The target is a PH domain-containing protein from Eubacteriales.

Target sequence: MSDLDETIRVNNQRIIEEWIAALHSLISQVKQWVSSYPQKDSFSAVDLMVNKSEEPVGEYQAPMLILTTDQTPIEIIPVGRFAIGSIGRVDITNHKRSFTLLYSRSKGWLFFDQRKPLTEELFKQMLDALYVTGDPMPKLH

Starting minibinder sequence: MTKVEKFLVKGYKEFKALGGKTPAEFYLFIKELVKKSQFKNASKKEKINIRGDAYVFFVKAEAQ

A model of the two together, with the target as the first chain:
Amino acid sequence: MSDLDETIRVNNQRIIEEWIAALHSLISQVKQWVSSYPQKDSFSAVDLMVNKSEEPVGEYQAPMLILTTDQTPIEIIPVGRFAIGSIGRVDITNHKRSFTLLYSRSKGWLFFDQRKPLTEELFKQMLDALYVTGDPMPKLH
Amino acid sequence: MTKVEKFLVKGYKEFKALGGKTPAEFYLFIKELVKKSQFKNASKKEKINIRGDAYVFFVKAEAQ
Repeated sequence: MSDLDETIRVNNQRIIEEWIAALHSLISQVKQWVSSYPQKDSFSAVDLMVNKSEEPVGEYQAPMLILTTDQTPIEIIPVGRFAIGSIGRVDITNHKRSFTLLYSRSKGWLFFDQRKPLTEELFKQMLDALYVTGDPMPKLH
Repeated sequence: MTKVEKFLVKGYKEFKALGGKTPAEFYLFIKELVKKSQFKNASKKEKINIRGDAYVFFVKAEAQ
């Protein structure tokens, strides 16, 4: 194996390790925010590891979170580290609605719309839209 | 096998026969099936847990 090949392999491993750590951090934050959500007793969290394959980094396992509810499940899905160029993507979805989160190393987790920092308020607004018994058409800002 | 596991095995076979494809669809299928099952009078929390078990069951079953 050439020195260049080893450098590429080590860098790819570092990128994936940073991505997996960012995903775990997001999942931990989501669990904390759910614990203070008004309907928290209607939620349970299920952790999964899912297989991913992405150029240039190859194959890896990424954490995923499922919020099980008395309604539809809410899935927090790692779409990919390179889903939009060098920007990572997570989708939060209930099969009717989806919201997209973006990850960049410089800015952390962002809500896709207007690239706002992900906050407890924005997350809870997304949860309001995803948990309802009726599916309203709210706008997240 | 536990009662829930036996229930999920039967539900999985039925769901696949109906053309079911995804773990979230299976979750919803099980949510409805529970209403006419031995678990119909289970607590709200136990029913939520059965649905979570259904999601995980489907993911594992499809990985084989």

All structures and binding outcomes here are predicted from modeled complexes, not measured.

## Design 1

Q: The starting binder's A24 touches target H95, I48 rests against target S42, T68, T69 and D70, and G52 grazes target T68. With A to K at position 24, I to Y at 48 and G to A at 52, is the predicted hold firmer?

A: No, it is weaker, and no reliable binding pose emerges. Each swap adds bulk, so crowding is plausible. The starting design remains the current lead.

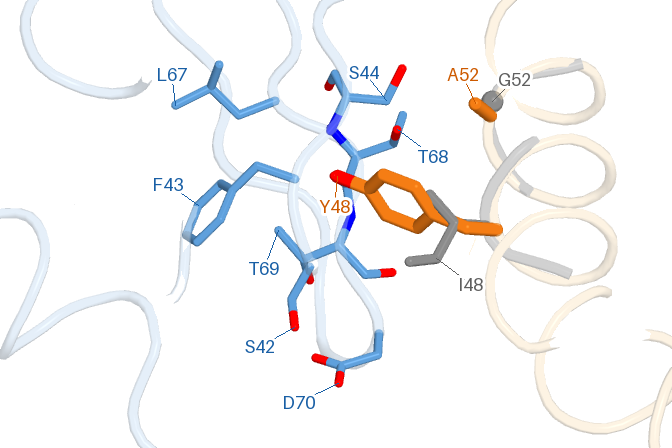
I to Y at 48 and G to A at 52, overlaid on the earlier pose near target S42 and T68 to D70, with old side chains gray, new ones orange and target residues blue. Only one of the repeated predictions is pictured each time, with dashes for its possible hydrogen bonds; only those that persist from model to model count as bonds in the text.

## Design 2

Q: Beside binder I48, N49 brushes target S44. Binder Y55 contacts target L48 and I66 and hydrogen-bonds to E75. Is complex formation favored by I to H at position 48, N to H at 49 and Y to I at 55?

A: It is predicted to be disfavored, with no dependable pose. Isoleucine cannot supply tyrosine's hydrogen bond, which may contribute.

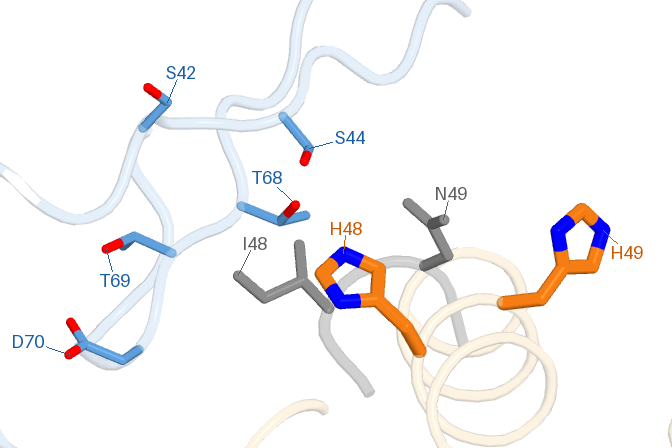
I to H at 48 and N to H at 49, near target S42, S44 and T68 to D70.

## Design 3

Q: Binder L18 and E25 have no lasting target contact. What happens to affinity with L to F at position 18 and E to Q at 25?

A: Predicted affinity rises sharply. F18, on the first helix, meets target L140, and Q25, on the second, meets target P138. Together they may extend the interface onto the target's tail. This becomes the current lead.

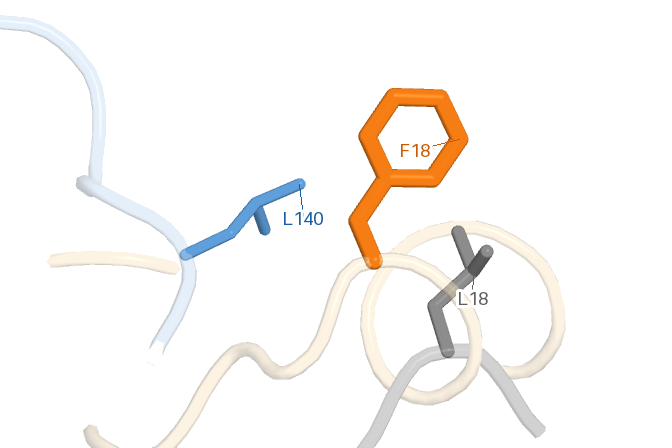
L to F at 18, beside target L140.

## Design 4

Q: Binder L8 lies off the interface, while A24 skims target P73, E75 and H95. Does the binder hold more firmly with L to I at position 8 and A to V at 24?

A: No, less firmly in the model. V24 sits against target P73 and H95, and I8 stays out of contact. Branched side chains suit helices less well, which might outweigh the added packing.

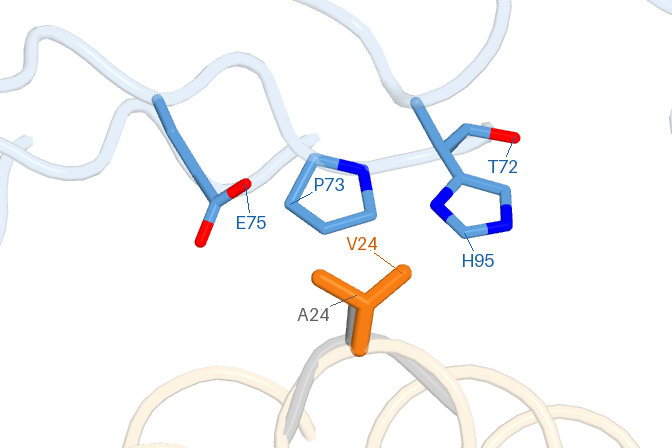
A to V at 24, near target T72, P73, E75 and H95.

## Design 5

Q: Binder L28 lies against target T72, P73 and D135, and E32 against target M137. Is complex formation favored by L to H at position 28 and E to A at 32?

A: The prediction disfavors it. H28 hydrogen-bonds to target T72 and D135, and binder K31 gains a salt bridge to D135 and a bond to Q71's backbone. However, A32 leaves M137 and binder Y27 loses its own Q71 bond, perhaps offsetting those gains.

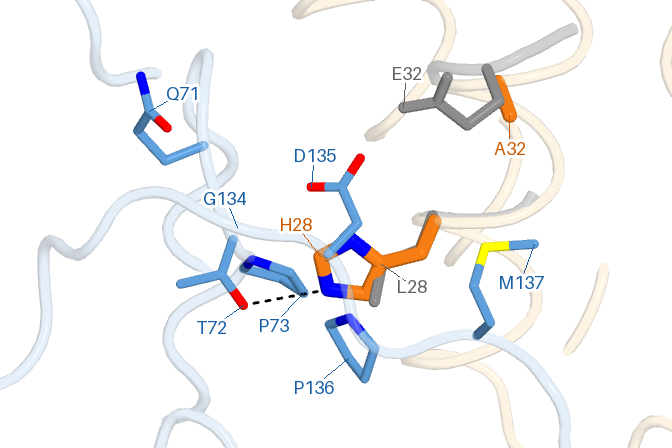
L to H at 28 and E to A at 32, near target T72, P73, D135 and M137.

## Design 6

Q: Binder Y27 nestles against target T68, T72 and P73 and hydrogen-bonds to the backbone of T69 and Q71. Binder Q25 and E32 touch target P138 and M137, respectively. How does affinity respond to Q to K at position 25, Y to F at 27 and E to K at 32?

A: Computed affinity falls steeply. F27 keeps the packing but, lacking a hydroxyl, loses both bonds. Neither lysine holds a target contact. Any of these losses could matter.

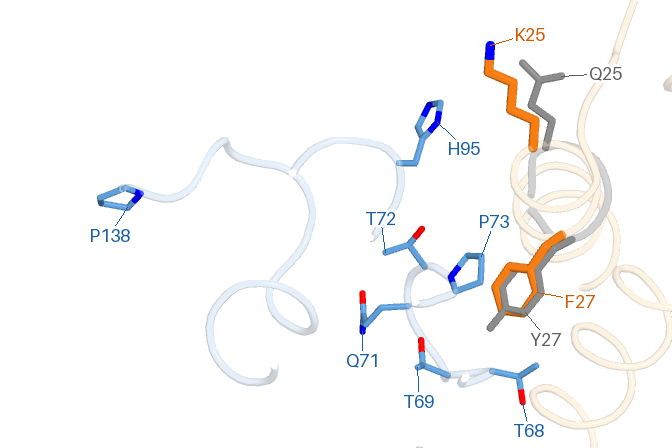
Y to F at 27 and Q to K at 25, near target T69, Q71, P73 and P138.

## Design 7

Q: Binder A24 lightly touches target P73, E75 and H95, as G52 does target V46 and T68. Is the hold firmer with A to H at position 24 and G to L at 52?

A: No, it is predicted to be far weaker, without a trustworthy pose. These small residues probably let the helices approach the target closely.

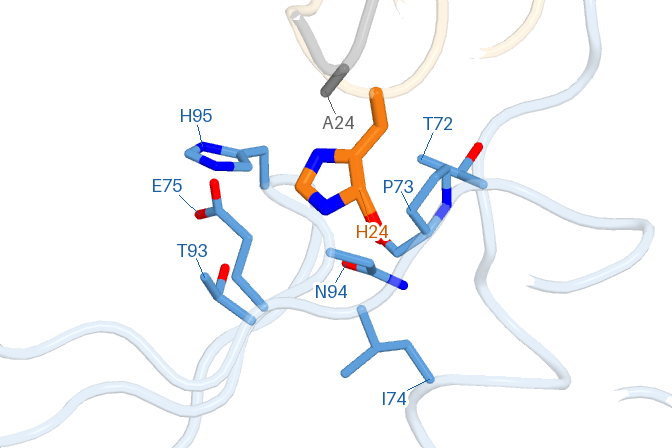
A to H at 24, near target P73, E75 and H95.

## Design 8

Q: Binder Q25 touches target P138, L28 meets target T72, P73 and D135, and K31 leans on target Q71. Is complex formation favored by Q to E at position 25, L to H at 28 and K to Q at 31?

A: It is strongly disfavored in the model. H28 hydrogen-bonds to target T72 and Q31 to target D70's backbone, but binder R51 loses its bond to that backbone, and E25 leaves P138. Added negative charge may also suit this acidic surface poorly.

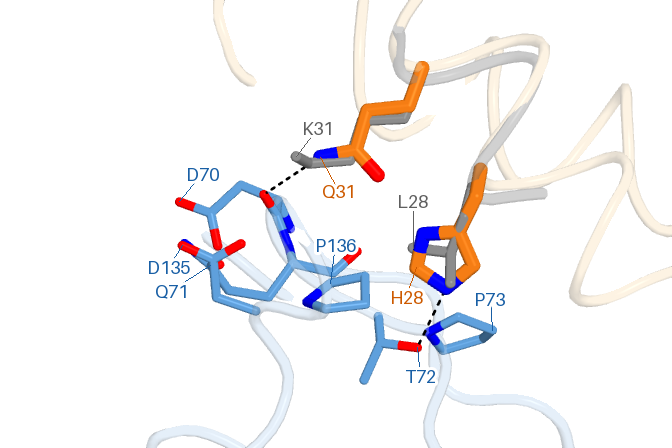
L to H at 28 and K to Q at 31, near target D70 to P73 and D135.

## Design 9

Q: Binder L28 and K31 sit as just described. R51 touches target D70 and hydrogen-bonds to the backbone of T69 and D70. What happens to affinity with L to H at position 28, K to Q at 31 and R to Y at 51?

A: Predicted affinity rises greatly, making this the current lead. H28 hydrogen-bonds to target T72, Q31 bonds to the backbone of target D70 and Q71, and Y51 rests on D70. Binder Y55 and V56 gain target P73 and V46, respectively, though binder Y27 loses its Q71 bond, E32 its M137 contact and K44 its D70 salt bridge.

Tyrosine may leave the loop backbone free for Q31. Unlike design 8, however, this design also keeps Q25, so Y51 cannot take sole credit.

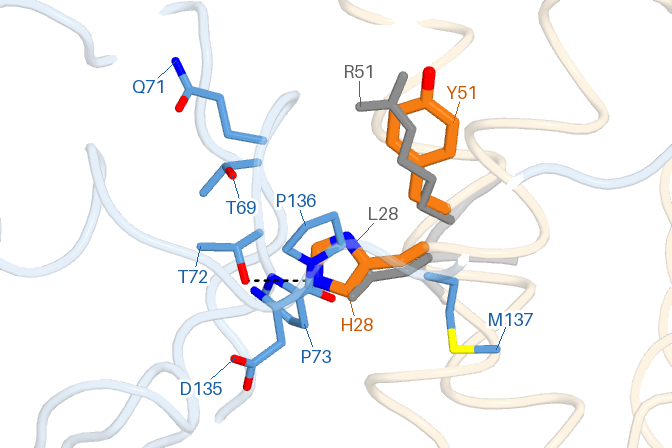
L to H at 28 and R to Y at 51, near target T69, Q71, T72 and P73.

## Design 10

Q: Binder Y27 hydrogen-bonds to target T69's backbone, K44 to target S42 and Y55 to target E75. Does the binder hold more firmly with Y to R at position 27, K to N at 44 and Y to W at 55?

A: No, far less firmly by prediction, and no credible pose is found. Changing three likely anchors together obscures which matters most.

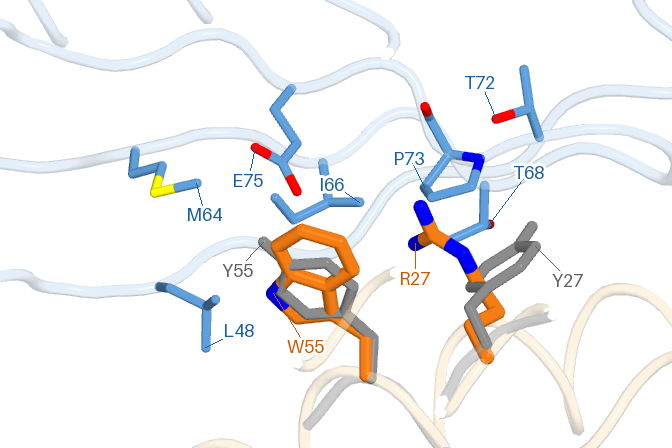
Y to W at 55 and Y to R at 27, overlaid on the earlier pose near target L48, I66, P73 and E75.

## Design 11

Q: Binder E32 and K36, on the second helix, make no steady target contact. Is complex formation favored by E to L at position 32 and K to D at 36?

A: It is predicted to be strongly disfavored. Neither new residue engages the target, and binder K44 regains its salt bridge to target D70. The contacts do not explain this result.

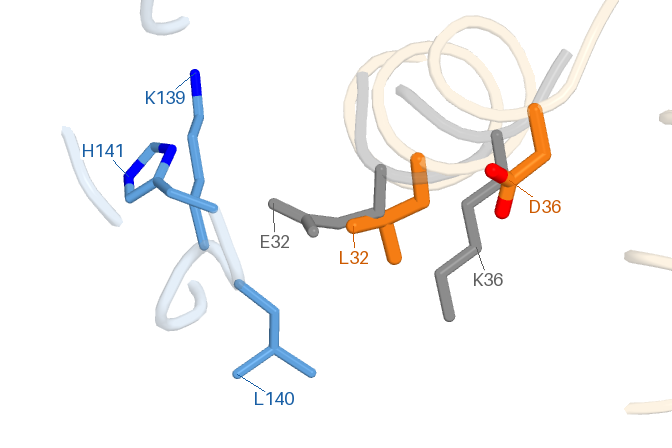
E to L at 32 and K to D at 36, with target K139, L140 and H141.

## Design 12

Q: Binder Y27 covers target T68, T72 and P73, Y55 spans target L48, I66, P73 and E75, and V59 grazes target L48. How does affinity respond to Y to H at position 27, Y to M at 55 and V to Y at 59?

A: Modeled affinity drops sharply. H27 keeps the bond to target T69 but loses T68, while M55 loses target L48 and the E75 bond. Y59 takes over both and reaches target M64 and I66. That apparently cannot compensate, perhaps because binder H28 also loses its T72 bond and Y51 leaves D70.

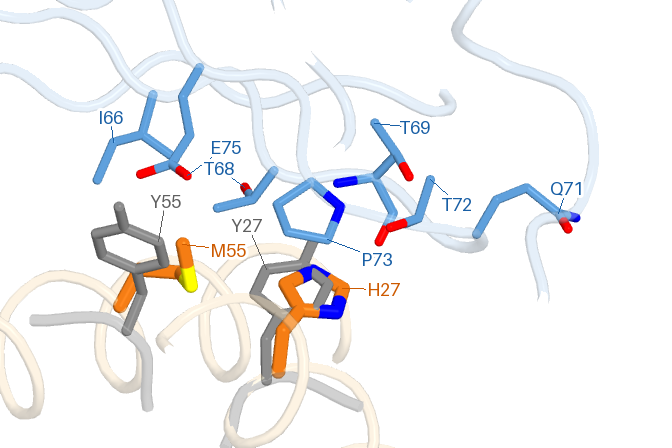
Y to M at 55 and Y to H at 27, near target I66, T68, P73 and E75.

## Design 13

Q: Binder Y27 and Y55 hydrogen-bond to target T69 and E75, respectively. Is the hold firmer with Y to D at position 27 and Y to F at 55?

A: No, the predicted hold is much weaker. D27 touches only target P73. F55 contacts target I66, T68 and P73 but loses L48 and E75, and binder H28 leaves target T72. Losing a ring and both hydroxyls probably outweighs binder Q31's new bond to T69.

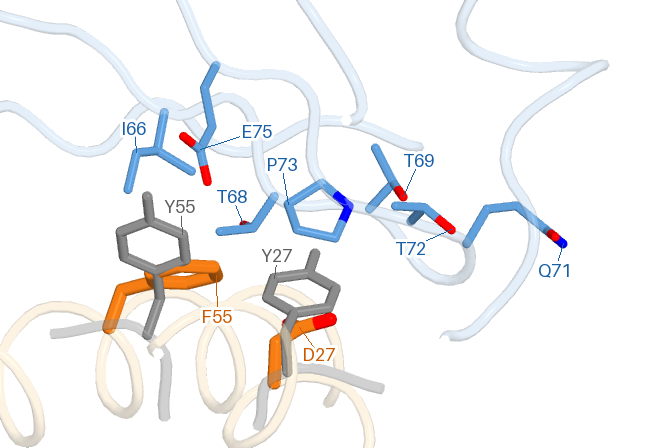
Y to F at 55 and Y to D at 27, near target I66, T69, P73 and E75.

## Design 14

Q: Binder K45 hydrogen-bonds to target F43's backbone, and Y51 rests on target D70. Is complex formation favored by K to H at position 45 and Y to H at 51?

A: The model strongly disfavors it. H45 loses contact, and H51 trades D70 packing for a bond to target T69's backbone. Binder V56 also leaves target V46, suggesting a less well seated third helix.

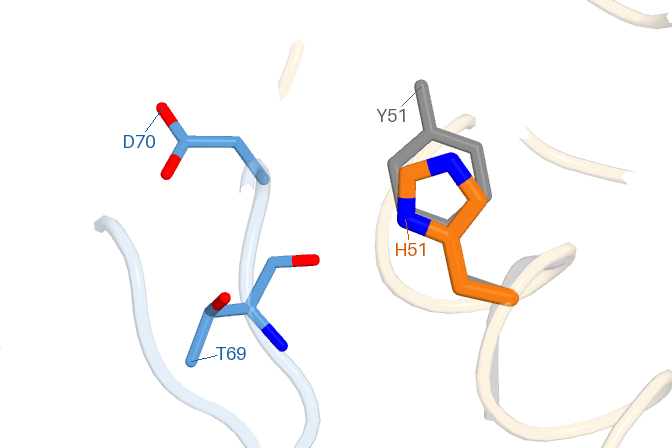
Y to H at 51, beside target T69 and D70.

## Design 15

Q: Binder Y27 and K45 bond to the target backbone at T69 and F43, respectively. What happens to affinity with Y to W at position 27 and K to Y at 45?

A: Predicted affinity falls a long way. W27 bonds to target T68 instead and touches T69, Q71, T72 and P73, while Y45 holds no contact. Binder Y51, Y55 and V56 each lose some packing, so the larger ring may displace the third helix.

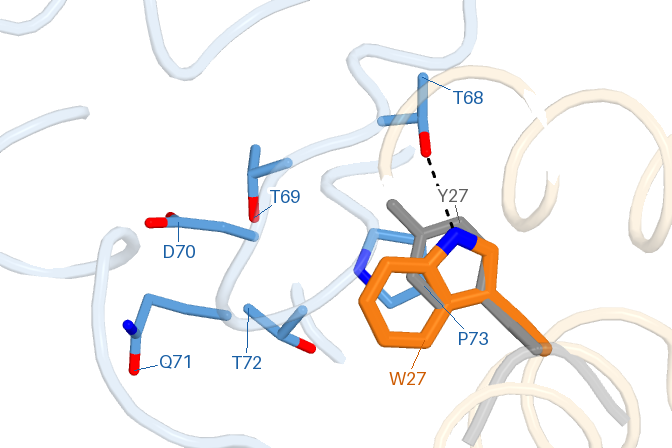
Y to W at 27, beside target T68 to P73.

## Design 16

Q: Binder F18 now just brushes target P138, F29 touches target M137, and E32 has no steady partner. Is the hold firmer with F to Q at position 18, F to W at 29 and E to K at 32?

A: No, it is predicted to be about as firm as before. Q18 meets target L140, W29 keeps M137 and K32 stays out of contact. This edge seems tolerant, though the swaps could offset one another. The current lead stays.

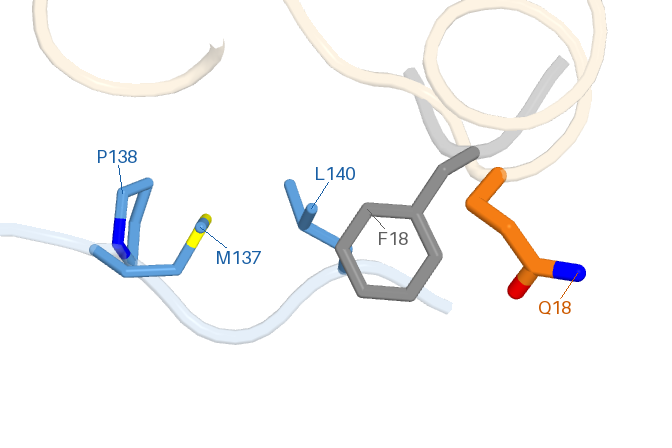
F to Q at 18, near target M137, P138 and L140.

## What the predictions favor

Design 9 is the best overall, with far stronger predicted binding than the start. It carries L to F at 18, E to Q at 25, L to H at 28, K to Q at 31 and R to Y at 51.

Final sequence: MTKVEKFLVKGYKEFKAFGGKTPAQFYHFIQELVKKSQFKNASKKEKINIYGDAYVFFVKAEAQ

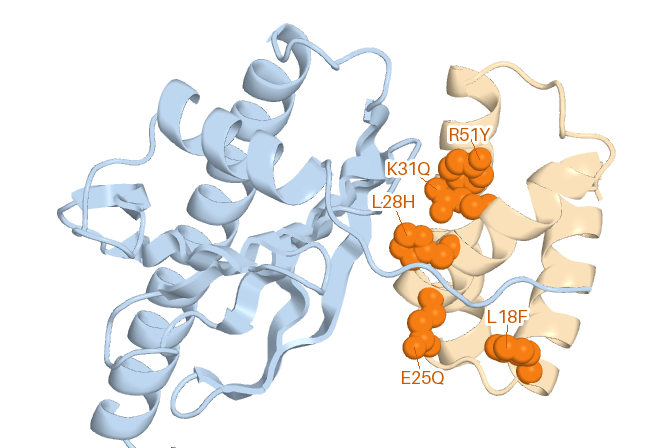
The final complex, with the target pale blue, the binder pale orange and side chains that differ from the start as orange spheres.

The predictions favor a binder that grips the target's T68 to P73 stretch with rings and hydrogen bonds. Tyrosine at binder position 27 offers both, as does Y55 against target L48, I66, P73 and E75. Polar H28 and Q31 suit the loop when accompanied by Q25 and aromatic Y51.

Around this center, the models favor binder lysines at 44 and 45 reaching target S42 and F43, hydrophobic I48 beside target S42 and T68 to D70, V56 against target V46, and aromatic residues at 15 and 29 against target M137.

They argue against enlarging binder A24 or G52, replacing Y27 or Y55, or putting a charge at 25, although those swaps were always accompanied by others. Extra hydrogen bonds alone do not ensure better predicted binding, especially when existing contacts are lost.